SecB is a bacterial chaperone that keeps newly made proteins unfolded for export, and the target here was a SecB from Gammaproteobacteria. The binding site comprised an exposed β-strand edge and the helices beside it.

The target sequence was: MAEQKTDGIDTNPVTVALQRVYVKDSSFEAPNSPAIFSGEWRPNVSLNIATKTSELGDGAYEAVLSLTTEAKQGDKTAFLIEVEQAGVFILKGLQAEDLQRALITFCPQQLYPYAREVVADMSTKGGFPALQLQPVNFDAVAAEAIRRQQQEQPAQPDAAPEASH

The starting design, a 77-residue minibinder, was: NHHKYPYLVIYIQTYEDEDGNQYLIQVDPLFPGGEEKNIKRLEDIEIFERDGEPWARLTVVYEDGEEEEMEVPAEKQ

Predicted structure:
């Protein structure tokens, strides 16, 4: 059995493509305008990020990156923004472990800049300085999650069953 | 709910301590097996030093009402 290293040609065909990028849902609320504009702008900002994947068939997946961000001035909400940023990815030729990794790292990493722009745009349209979200390293988050799993929970024959009720 | 594919939940917030120092705190709890568990808020945040770097001790409050204590790095702004 010969292993082959090719000059830039892969021997195992892998397809990774982003076919479509779109916002599935968004909302903006500014419940304390216009009074909130009278104060100093030093907001406390929170950001909740969640990922979700749906299989579309034939190697196609919809990845959804959900962002919920709230800017508070003191105890008052300046604005609340929700964005569901989606993309259709083609992921073929990957082993199961690589596919699962790509779904929680590569896919959200590709979508995050789009969602970040939506947040900045909506905050500006609300009359506030643009909220510029910081970068997120999805590879680092996933690596830490894998490391914790290996330390805390030895492998089970299958995923632990949940009682469905 | 149970997800067929794995997912991540990441929660990030700013925090100002009693001395006016500002930090960025990130929490990325592990969710093996695809079970969805969203973070509602962080409580009882206390900044401390570990090996010369700022850290935060805190309680994570999840949307389902569960709570979890943890210590995470805090990035000074």
């Amino acid at each position: 059995m010969a292993e082959q290293k090719t000059d830039g040609i892969d021997t195992n065909p892998v397809t990774v493509a982003l076919q479509r990028v779109y916002v599935k849902d968004s909302s903006f609320e500014a419940p304390n305008s216009p009074a909130i504009f009278s104060g100093e702008w030093r907001p406390n900002v929170s950001l909740n990020i969640a990922t979700k994947t749906s299989e579309l068939g034939d190697g196609a997946y919809e990845a959804v990156l959900s962002l919920t961000t709230e800017a508070k001035q003191g105890d008052k909400t300046a604005f609340l923004i929700e964005v569901e940023q989606a993309g259709v990815f083609i992921l073929k030729g990957l082993q199961a472990e690589d596919l699962q990794r790509a779904l929680i790292t590569f896919c959200p990493q590709q979508l995050y800049p789009y969602a970040r722009e939506v947040v900045a745009d909506m905050s500006t349209k609300g009359g506030f300085p643009a909220l510029q979200l910081q970068p997120v390293n999805f590879d680092a988050v996933a690596a830490e999650a894998i490391r914790r799993q290996q330390q805390e929970q030895p492998a089970q024959p299958d995923a632990a069953p949940e009682a469905s009720h | 709910n149970h997800h067929k594919y794995p997912y991540l939940v990441i929660y990030i917030q700013t925090y100002e301590d009693e001395d006016g120092n500002q930090y960025l705190i990130q929490v990325d709890p592990l969710f093996p097996g695809g079970e969805e568990k969203n973070i509602k808020r962080l409580e009882d945040i206390e900044i401390f030093e570990r090996d010369g770097e700022p850290w935060a001790r805190l309680t994570v409050v999840y949307e389902d009402g569960e709570e979890e204590e943890m210590e995470v790095p805090a990035e000074k702004q």

All structures and binding effects described here were predicted by computer, not measured in a laboratory.

In the starting model, the binder's first strand paired with the target's edge, with binder residues 8, 10, 12 and 14 making backbone hydrogen bonds to target Thr51, Ile49, Leu47 and Val45, respectively. The binder's N-terminal loop lay near target Glu55 and Gln100, and its second strand reached the helix bearing target Val141. This design was the first running best, and each trial was built on and compared with the running best of the time.

Trial 1 combined L8T and I10T, and predicted affinity fell sharply. Binder Leu8 had rested against target Ile104 and Val141, and Ile10 against target Ile49, Phe138 and Val141. With the threonines, no reliable binding pose emerged. Threonine suits a β-strand but is smaller and more polar, so the pair probably covered this hydrophobic surface poorly.

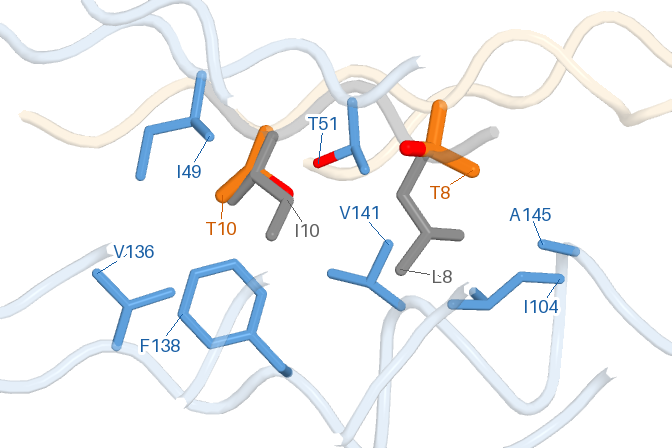
The L8T and I10T replacements near target Ile49, Ile104, Phe138 and Val141, with old side chains gray, new ones orange and target residues blue. Here and below, any dashes link polar atoms that lie close in one sampled model; some don't hold up in repeat predictions, and the text doesn't count them.

Trial 2 made I10D alone, and predicted affinity was much lower. Binder Asp10 kept the backbone hydrogen bond to target Ile49 and still touched Val141, but lost the side-chain packing with Ile49 and Phe138. Binder Ile12 also parted from target Leu47. Placing a carboxylate among nonpolar groups is costly, and strand pairing apparently could not compensate.

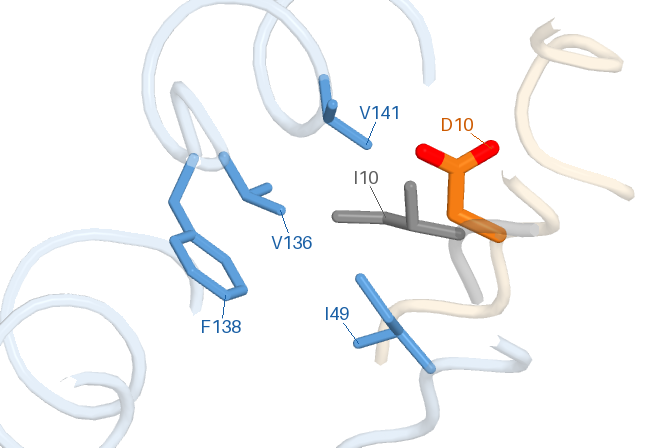
I10D beside target Ile49, Val136, Phe138 and Val141.

With H2F and E16P in trial 3, the modelled interface deteriorated badly. Binder His2 had made no stable contact, whereas Glu16 had formed a salt bridge with target Arg42. The variant could not be placed with confidence. Proline removes that charge and a backbone hydrogen-bond donor, so it may have disrupted the strand, though the phenylalanine could also have contributed.

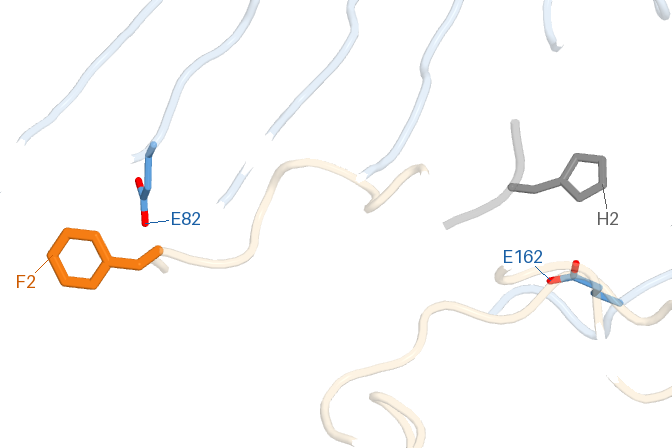
H2F, with the variant overlaid on the earlier pose and target Glu82 and Glu162 drawn.

Trial 4 introduced Q13Y and L30A, leaving predicted affinity about the same. Binder Gln13 had touched target Ser46, and the larger tyrosine spread across Asn44 and Val45 as well. Meanwhile, the short Ala30 gave up the leucine's contacts with target Ala145 and Gln149. A gain may have offset a loss, or neither mattered much. The starting design remained the running best.

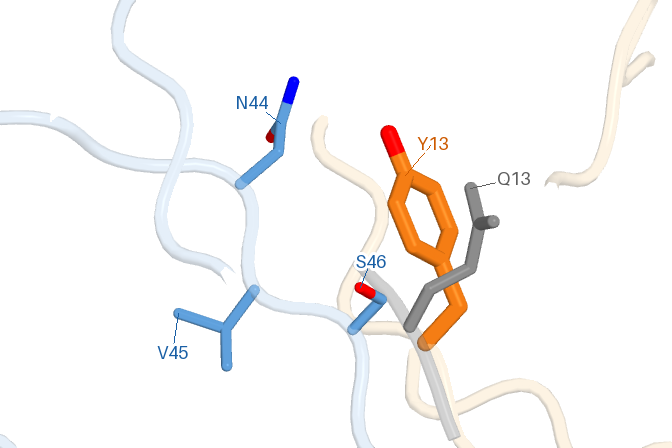
Q13Y beside target Asn44, Val45 and Ser46.

In trial 5, P6F and P32E gave a far lower predicted affinity. Binder Phe6 met target Gln100 and Ile104, as the proline had, while Glu32 lost a marginal contact with target Gln149. Binder Lys4 also lost its salt bridge to target Glu55. These modest changes did not clearly explain so large a fall or show which replacement caused it.

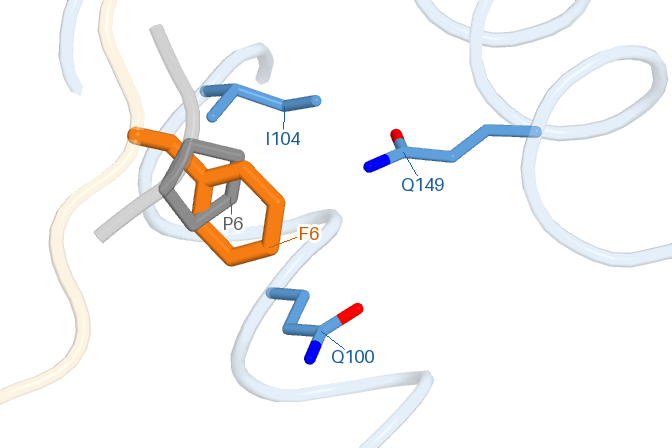
P6F with target Gln100, Ile104 and Gln149.

Trial 6 paired Y5Q with I10Y, and predicted affinity dropped steeply. Binder Tyr5 had lain against target Thr53, Glu55, Tyr61 and Leu103 and hydrogen-bonded to Glu55. No dependable pose remained. Glutamine lacks the ring's broad surface, and tyrosine may have been too bulky or polar for the space around target Ile49 and Phe138 that binder Ile10 had filled.

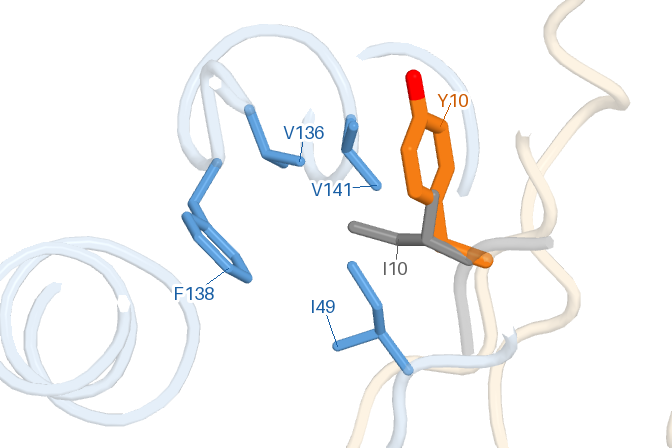
I10Y among target Ile49, Val136, Phe138 and Val141.

Predicted affinity rose in trial 7, which made P29K and D44N. Binder Pro29 had only grazed target Arg148, and neither new residue held a lasting contact, so the contacts did not explain the gain. Removing a proline from the second strand or making the binder less negative might have helped indirectly. Both replacements were carried forward in the new running best.

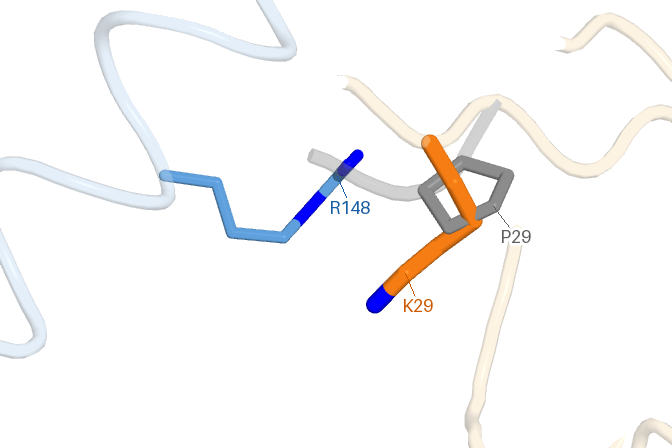
P29K near target Arg148.

Trial 8 combined P6F with T14N, and the modelled interface improved. Binder Phe6 kept the contacts with target Gln100 and Ile104 and added a backbone hydrogen bond to Gln100, perhaps because phenylalanine, unlike proline, has a backbone NH. Binder Asn14 preserved the hydrogen bonds to target Val45 and also touched target Asn44. Both replacements joined the running best. Since P6F had fared badly in trial 5, with another partner and background, it could not be credited alone.

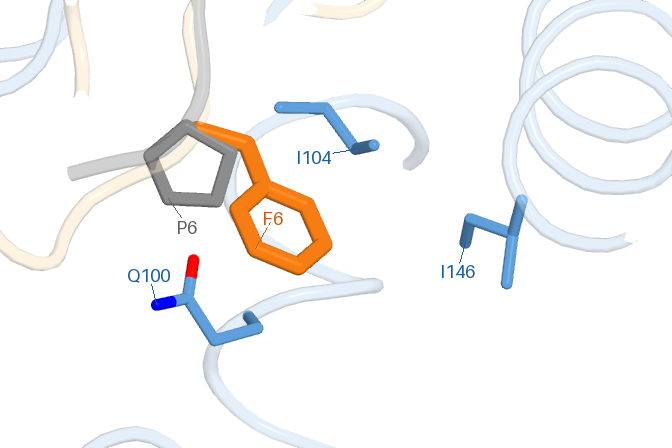
P6F with target Gln100, Ile104 and Ile146.

For Y5K and I10Y in trial 9, predicted affinity was far lower. As in trial 6, the model found no convincing pose. A flexible, charged lysine was probably a poor substitute for the ring of binder Tyr5 against target Leu103 and its neighbours, but the shared I10Y could equally have accounted for both results.

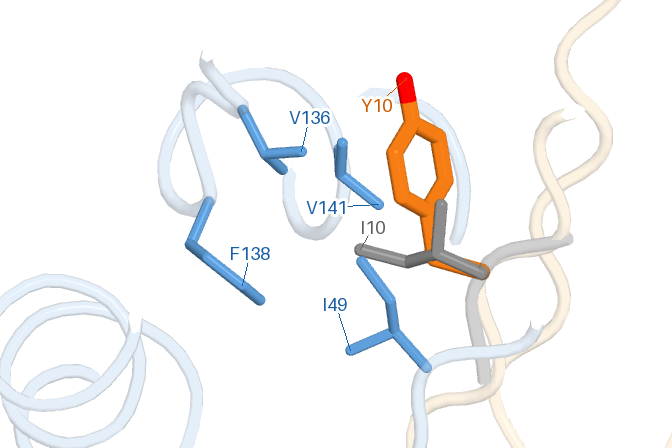
I10Y beside target Ile49, Val136, Phe138 and Val141.

Trial 10 tested Y11Q with L30F, and the modelled interface deteriorated greatly. Binder Gln11 traded the tyrosine's packing against target Ser46 and Asn48 for a hydrogen bond to Asn48. Binder Phe30 retained the leucine's contacts with target Ala145 and Ile146 and also reached Ile104. However, the binder shifted, and its Lys4 and Phe6 lost their backbone hydrogen bonds to target Gln100. The new contacts apparently did not repay those lost.

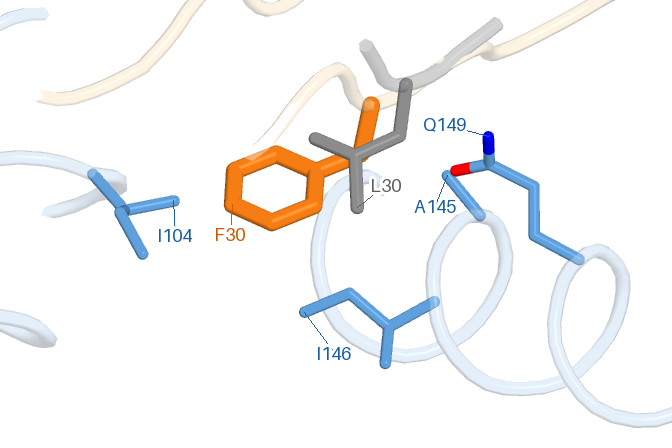
L30F among target Ile104, Ala145, Ile146 and Gln149.

K4Y and Q13W, in trial 11, lowered predicted affinity substantially. Binder Tyr4 made no persistent contact, whereas the lysine had formed a backbone hydrogen bond with target Gln100. Binder Trp13 touched target Asn44 in addition to Ser46. Binder Tyr5 lost its hold on target Glu55 and Tyr61, suggesting that a loosened N-terminal loop outweighed the extra contact on the strand.

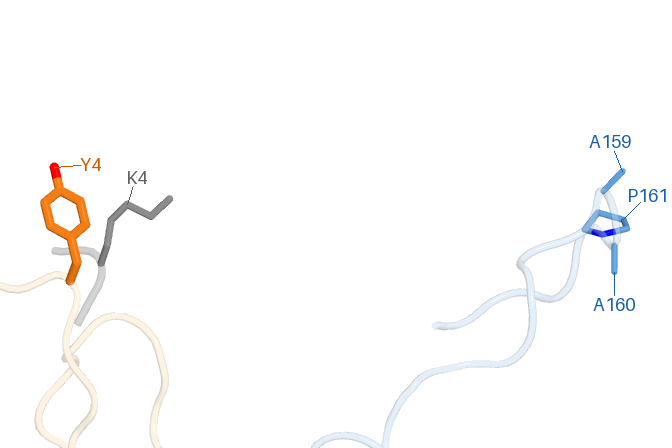
K4Y with target Ala159, Ala160 and Pro161.

Trial 12 made K4F and I10L, and predicted affinity fell a long way. Binder Phe4 leaned on target Lys52 in place of the bond to Gln100, and Tyr5 left target Thr53 and Glu55. Binder Leu10 stayed paired with target Ile49 but exchanged Phe138 for Val136. Leucine branches differently from isoleucine and favors strands less, so either its shape or the rearranged loop may have been responsible.

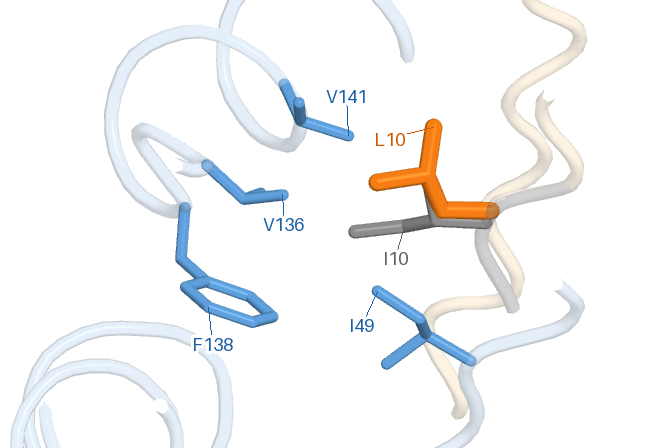
I10L among target Ile49, Val136, Phe138 and Val141.

With the single replacement L8A in trial 13, predicted affinity was much lower. Binder Leu8 had joined hydrogen bonding at target Thr51 to packing against Ile104 and Val141. Alanine did neither, merely brushing target Ile49, and the binder moved. Because alanine can make the same backbone bonds, the leucine side chain probably held the strand in position.

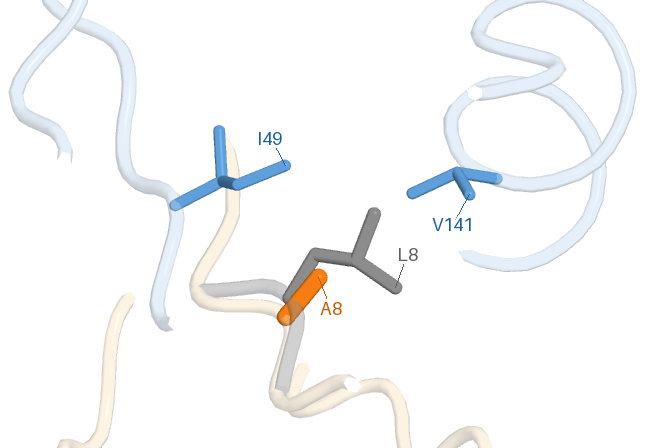
L8A near target Ile49 and Val141, with the old binder overlaid on the new pose.

Trial 14 made Y5W alone, and the modelled interface deteriorated markedly. The binder moved so that Trp5 paired with the backbone of target Thr51, hydrogen-bonded to Thr53 and lay against Gln100, Leu103 and Ile104. The tyrosine's hydrogen bond to target Glu55 was gone, as were the bonds from binder Lys4 and Phe6 to target Gln100. An aromatic ring was therefore insufficient, and tyrosine's particular size and hydroxyl seemed to matter.

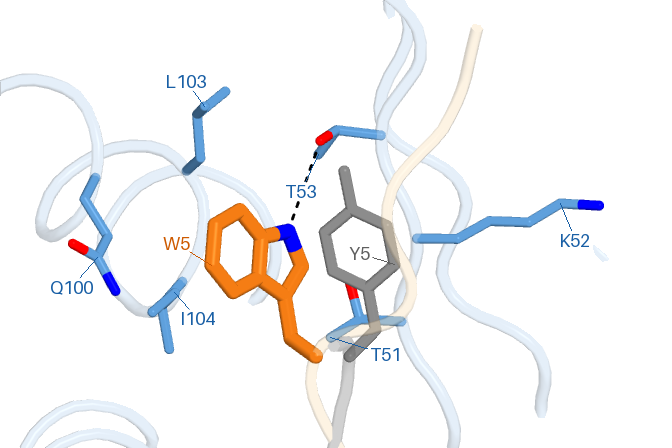
Y5W near target Thr51, Thr53, Gln100, Leu103 and Ile104, with the old binder overlaid on the new pose.

Y11W, in trial 15, left predicted affinity essentially unchanged. Binder Trp11 covered target Ser46 and Asn48 just as tyrosine had, although binder Ile39 lost its backbone hydrogen bond to Asn48. This side of the strand, facing away from Ile10, appeared to have room for either ring. The replacement was not kept.

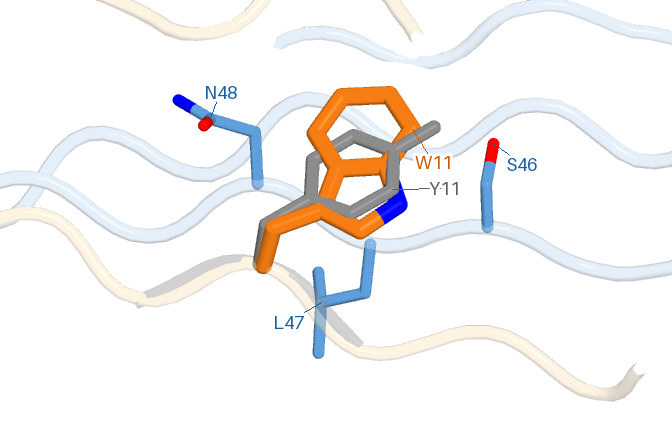
Y11W beside target Ser46, Leu47 and Asn48.

Trial 16 made N38L, and predicted affinity was higher. Binder Asn38 had skimmed target Asn48 and Ala50, and leucine skimmed only Ala50. Elsewhere, binder Asn1 and His3 engaged target Lys52, and Lys4 regained its salt bridge to Glu55 while releasing Gln100. Binder Tyr5 and Phe6 lost contact with target Tyr61 and Ile104, respectively. Leucine may suit the nonpolar Ala50 better, but so faint a contact suggested an indirect benefit. This variant became the running best.

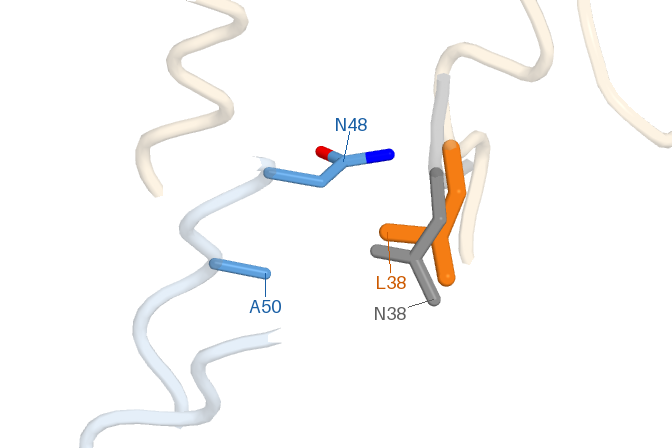
N38L near target Asn48 and Ala50.

In trial 17, I10Y and L30H sent predicted affinity sharply down. Binder Tyr10 touched target Val136 but lost the isoleucine's pairing with Ile49 and its hydrophobic contacts. Binder His30 met target Val141, whereas leucine had engaged Ile146 and Gln149. The whole binder shifted, breaking its links to target Lys52 and Glu55. This fitted a poor match for tyrosine at position 10, although I10Y was never tested alone.

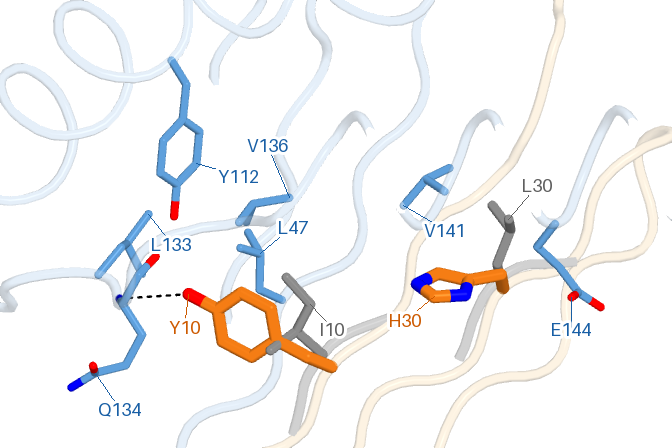
I10Y and L30H near target Leu47, Gln134, Val136 and Val141, with the old binder overlaid on the new pose.

The best design overall came from trial 16 and carried P6F, T14N, P29K, N38L and D44N. Its predicted affinity was far higher than that of the starting design, and its interface was modelled with confidence.

Its sequence was: NHHKYFYLVIYIQNYEDEDGNQYLIQVDKLFPGGEEKLIKRLENIEIFERDGEPWARLTVVYEDGEEEEMEVPAEKQ

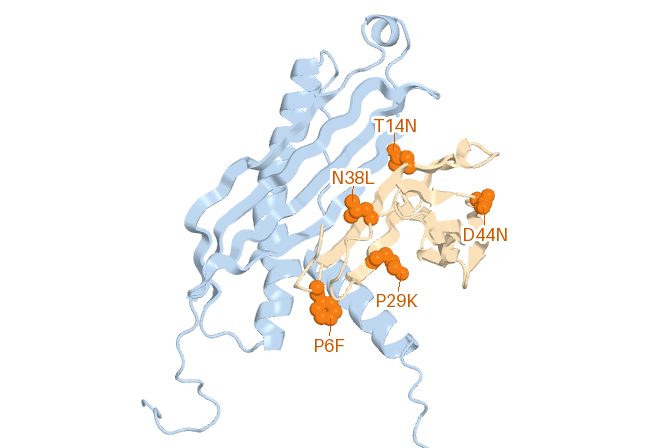
The final complex, with the target pale blue, the binder pale orange and side chains that differ from the start shown as orange spheres.

The predictions favored a binder strand paired with target Leu47, Ile49 and Thr51 and supported by well-fitted hydrophobic side chains. Binder Leu8 covered target Ile104 and Val141, Ile10 met target Ile49, Phe138 and Val141, and Ile12 lay against target Leu47. In the adjoining loop, the preferred arrangement had binder Tyr5 against target Thr53 and Leu103 and hydrogen-bonded to Glu55, with Lys4 supplying a salt bridge and Phe6 beside target Gln100. At the margins, binder position 11 accepted tyrosine or tryptophan, and position 38 did better with leucine than asparagine.

The models most clearly disfavored shrinking binder Leu8 to alanine, putting a negative charge at position 10 and enlarging Tyr5 to tryptophan. On the weaker evidence of paired replacements, they also argued against other substitutes for Ile10, aromatic residues at position 4 and proline in the pairing strand. Added contacts gave no predicted advantage when the binder shifted out of its established pose.